# Antibody replacements against the YdaS antitoxin

The target is the YdaS antitoxin of the YdaST toxin-antitoxin system from Paracoccaceae.

Target sequence: MLKQSILHRMNQKELISIWGSAAALARALNKPEATVNHWFQRGSIPAKHDAAIIEAARRAGHVVTPEDLFKLRQEMARRMERAA

Starting antibody Fv, numbered sequentially along each chain: VH: QVQLPESGPRLVKPSETLSLTCSVSGESITNRNLYWTWIRQHPGKGLEWIGNIYHTGITDYSPSLKTRLTISIDTSKNQFYLRLNSATAADTAVYYCARLLMIRVSPRHTHLAMDVWGQGTTVTVSS VL: DIVMTQSPLSLPVTPGEPASISCRSSQSLGNEYNPTRLDWYLQKPGQSPQLLIYLASKRASGVPDRFSGSGSGTYFTLKISRVEAEDVGVYYCMQSYLGPRTFGQGTKVEIK

All structures and effects on binding are computed predictions, plausible guesses rather than measurements.

## 1. VH R108H

Problem: What happens when VH R108H puts histidine into CDR-H3?

Solution: The modelled interface deteriorates, so the starting design remains the parent. VH R108 hydrogen-bonds to the backbone of target V63 and forms a salt bridge with target D68. The variant has no reliable pose, perhaps because the shorter, mostly neutral histidine cannot maintain that bridge.

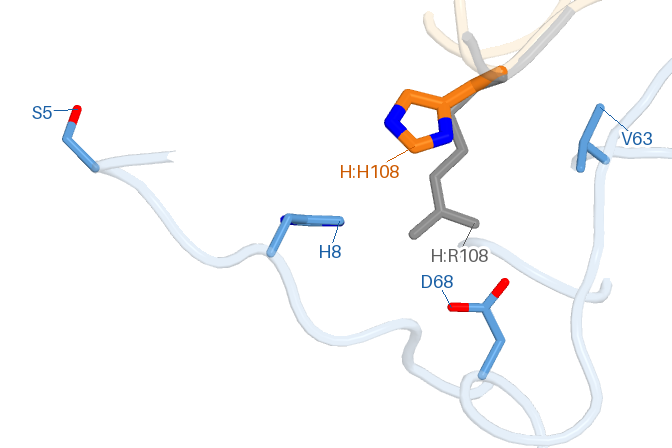
VH R108H near target H8, V63 and D68, with the old side chain gray, the new one orange and target residues blue. Dashes in these pictures mark polar contacts in a single prediction; the discussion ignores those that don't recur across predictions.

## 2. VH Y35I

Problem: How does VH Y35I, in CDR-H1, fare?

Solution: It is expected to reduce affinity and is dropped. The tyrosine hydrogen-bonds to target E55 and R58 and rests against R59. Isoleucine lacks both ring and hydroxyl, which may matter in this parent, although the variant's placement is uncertain.

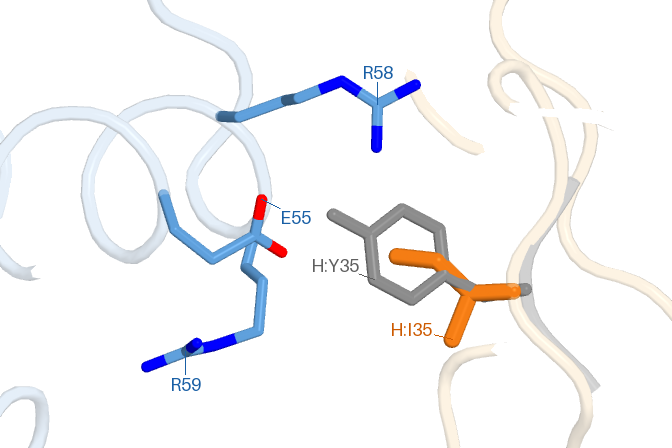
VH Y35I overlaid on the parent's pose, beside target E55, R58 and R59.

## 3. VH Y35F, VH P107V and VL Y33V

Problem: What follows from combining VH Y35F, VH P107V in CDR-H3 and VL Y33V in CDR-L1?

Solution: Predicted affinity falls sharply, and the parent stays. Phenylalanine lacks the hydrogen-bonding hydroxyl of VH Y35, and valine removes the VL ring that lies against target E14 and S17. VH P107 only grazes target V63. With no dependable pose, the blame cannot be apportioned.

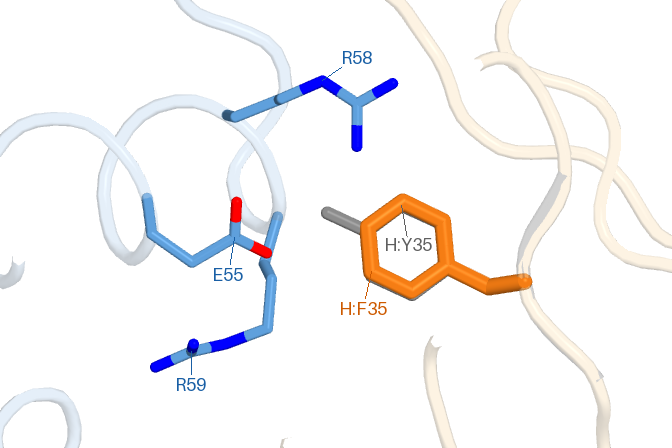
VH Y35F overlaid on the parent's pose, beside target E55, R58 and R59.

## 4. VL N31G, Y33W and R37K

Problem: How does CDR-L1 respond to VL N31G, Y33W and R37K?

Solution: The modelled interface worsens, and the variant is set aside. In the parent, VL N31 hydrogen-bonds to the target backbone at S17, and VL R37 does so at A60 and G61. Glycine and lysine may forfeit these bonds, while tryptophan may crowd target E14 and S17, but no clear pose confirms this.

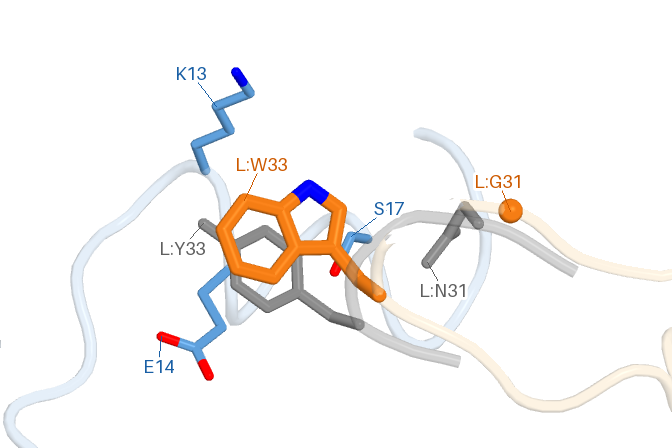
VL Y33W and N31G near target K13, E14 and S17.

## 5. VH M102I, VH L112F and VL G30Q

Problem: What do VH M102I and L112F in CDR-H3 do alongside VL G30Q in CDR-L1?

Solution: They are expected to reduce affinity greatly and are discarded. VH M102 lies against target R58 and VH L112 against target R59, while VL G30 has no lasting contact. Added branching and bulk may fit poorly, but the pose is too uncertain to tell.

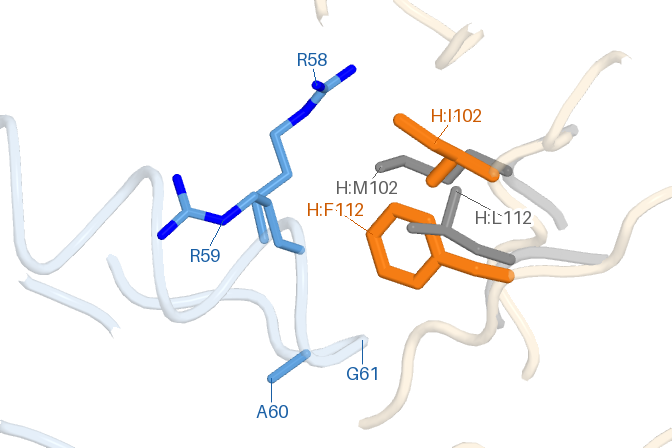
VH L112F and M102I overlaid on the parent's pose, near target R58 to G61.

## 6. VH M102E

Problem: What is the effect of VH M102E alone?

Solution: The modelled interface improves greatly, and this variant becomes the parent. Where methionine merely touches target R58, glutamate forms a salt bridge. Charge pairing apparently outweighs the loss of hydrogen bonds from VH R108 to target V63 and from VL N31 to target S17.

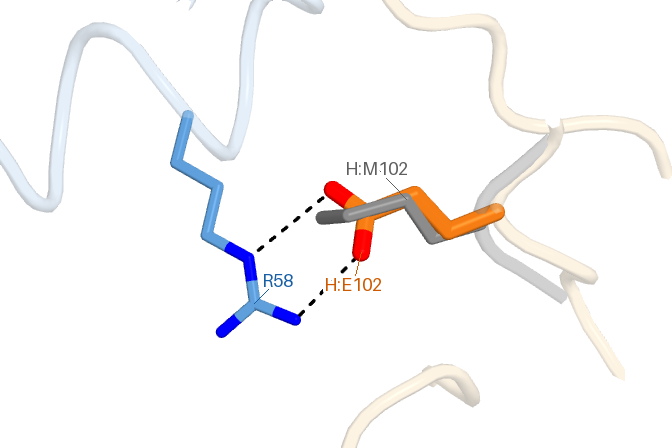
VH M102E beside target R58.

## 7. VH E102L

Problem: How does leucine serve at the same position, in VH E102L?

Solution: A large drop in affinity is expected, so glutamate stays. Leucine cannot form the salt bridge with target R58, and no trustworthy pose emerges. This supports charge as the reason glutamate suits the site.

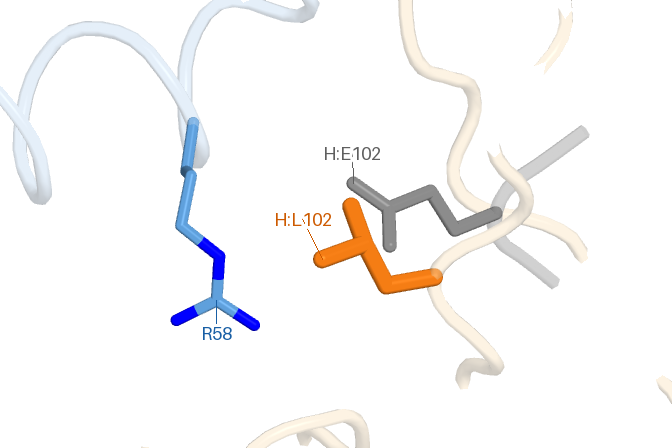
VH E102L beside target R58.

## 8. VH P107I

Problem: What does VH P107I do in CDR-H3?

Solution: Predicted affinity is essentially unchanged, and the parent is retained. Proline and isoleucine both just brush target V63, suggesting that little depends on this side chain.

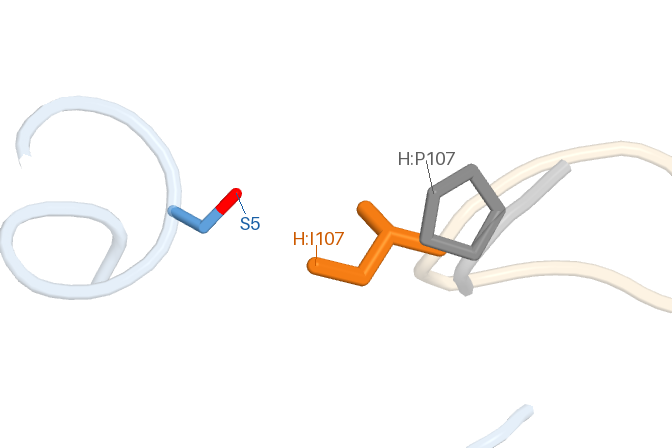
VH P107I near target S5.

## 9. VL N34T and L98R

Problem: What comes of pairing VL N34T in CDR-L1 with VL L98R in CDR-L3?

Solution: The pair is expected to enhance affinity and is carried forward. Arginine preserves leucine's contact with target W19 and adds hydrogen bonds to the target backbone at S17, I18 and W19. Threonine gives up asparagine's bond to target H62. Arginine suits the exposed carbonyls at a helix end, a plausible source of the gain, though neither replacement is tested alone.

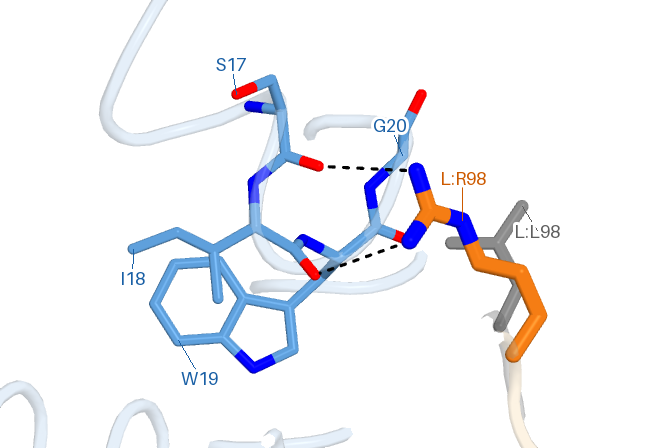
VL L98R beside target S17 to G20.

## 10. VH R108I, VL R37M and VL R98M

Problem: What if VH R108I, VL R37M and VL R98M exchange arginines for hydrophobic residues?

Solution: The modelled interface deteriorates severely, and the arginines stay. The antibody adopts a different pose, without their bonds to target V63, D68, G61 and S17 to W19. VH I108 now lies against target K13 and I16, while the methionines skim target N37 and H38. Together, the lost polar contacts probably orient the antibody.

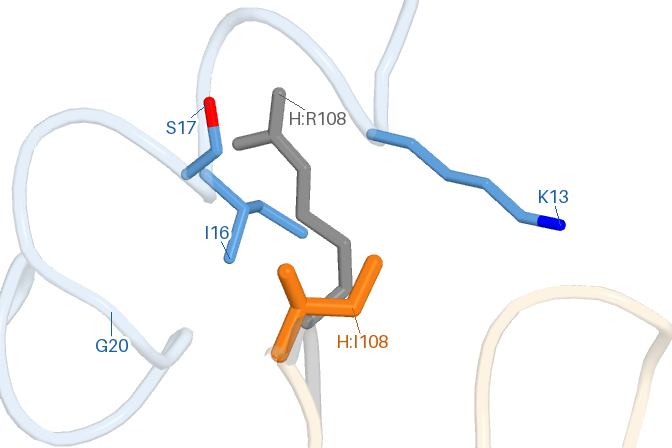
VH R108I near target K13, I16, S17 and G20, with the parent overlaid on the new pose.

## 11. VH E102Y, VL Y33T and VL R98N

Problem: How do VH E102Y, VL Y33T and VL R98N fare together?

Solution: Expected affinity drops steeply, leaving the parent in place. The variant removes the charge paired with target R58, the ring against target K3 and the arginine reaching target S17 to W19. It has no convincing pose, and any of these losses could contribute.

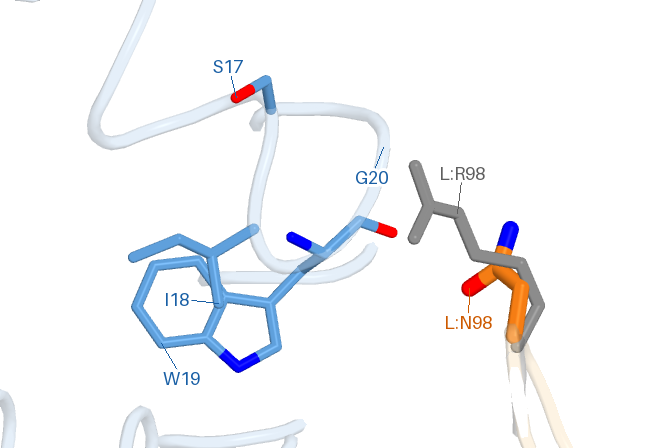
VL R98N overlaid on the parent's pose, beside target S17 to G20.

## 12. VH Y35S and VL E32D

Problem: What results when VH Y35S and VL E32D shorten side chains in CDR-H1 and CDR-L1?

Solution: The modelled interface holds about level, and the parent is kept. Serine loses tyrosine's contacts with target E55, R58 and R59, and aspartate loses glutamate's salt bridge and backbone bond to target K3. New contacts may compensate: VH T56 hydrogen-bonds to target E55, and VH Y54 meets target R59.

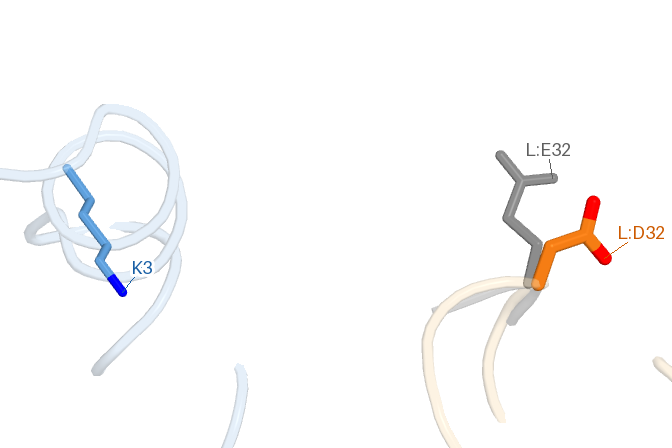
VL E32D near target K3.

## 13. VH T110G

Problem: What happens when VH T110G removes a CDR-H3 side chain?

Solution: It is expected to reduce affinity, so threonine remains. The backbone hydrogen bond to target G61 survives, so the local contacts do not explain the result. Glycine may loosen the loop, and elsewhere VH D60 loses its salt bridge with target R59.

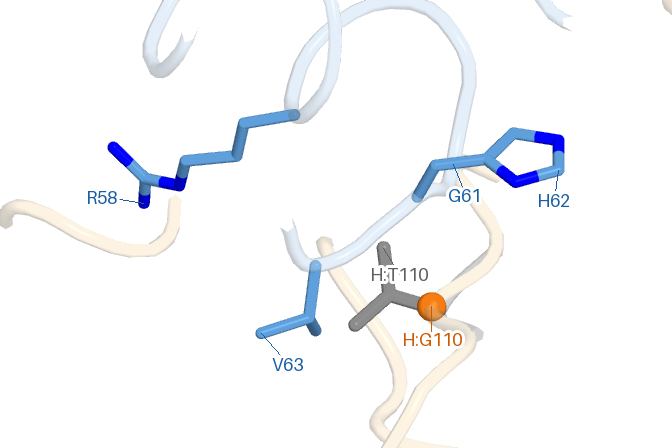
VH T110G near target R58, G61, H62 and V63.

## 14. VL R98K

Problem: What does VL R98K, which conserves positive charge, do?

Solution: The modelled interface deteriorates markedly, and arginine is retained. Lysine makes no persistent contact, the bonds to target S17, I18 and W19 vanish, and the pose shifts. Charge alone seems insufficient, probably because arginine's broad guanidinium group can span several carbonyls.

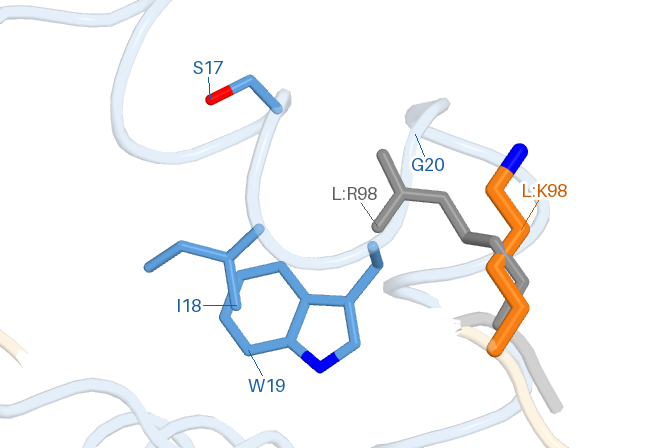
VL R98K beside target S17 to G20.

## 15. VH V105I, VH H109N and VL G99K

Problem: How do VH V105I and H109N in CDR-H3 combine with VL G99K in CDR-L3?

Solution: They are expected to enhance affinity, giving a new parent. VH N109 hydrogen-bonds to target H62, which histidine only leans against. Neither VH I105 nor VL K99 contacts the target consistently. Elsewhere, VH R108 gains a bond to the backbone of target H8 and VL E32 a salt bridge with target K13, while VH Y35 loses its bond to target E55. No single replacement can be credited.

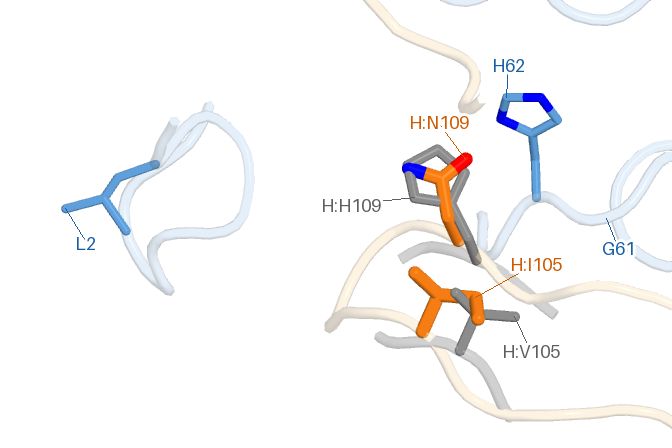
VH H109N and V105I near target L2, G61 and H62.

## The final design and what the target favors

Variant 15 is the best overall, with far higher predicted affinity than the start and a confidently modelled interface. It carries VH M102E, V105I and H109N, with VL N34T, L98R and G99K.

Final sequence: VH: QVQLPESGPRLVKPSETLSLTCSVSGESITNRNLYWTWIRQHPGKGLEWIGNIYHTGITDYSPSLKTRLTISIDTSKNQFYLRLNSATAADTAVYYCARLLEIRISPRNTHLAMDVWGQGTTVTVSS VL: DIVMTQSPLSLPVTPGEPASISCRSSQSLGNEYTPTRLDWYLQKPGQSPQLLIYLASKRASGVPDRFSGSGSGTYFTLKISRVEAEDVGVYYCMQSYRKPRTFGQGTKVEIK

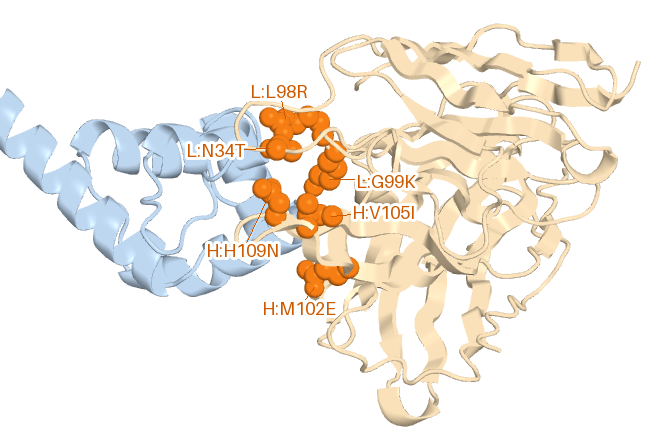
The final complex, with the target pale blue, the antibody pale orange and side chains that differ from the start as orange spheres.

The predictions favor matched charges and hydrogen bonds to the target's backbone. The clearest preferences are glutamate at VH 102 for target R58, arginine at VL 98 for target S17 to W19, and arginine at VH 108 for target D68. Threonine is preferred over glycine at VH 110, beside target G61. Asparagine at VH 109 for target H62 and arginine at VL 37 for target G61 have support only from combined replacements.

VH 107 tolerates isoleucine, and the need for tyrosine at VH 35 appears to depend on context. The predictions argue against exchanging the charged anchors for hydrophobic residues, and against treating lysine or histidine as equivalent to arginine.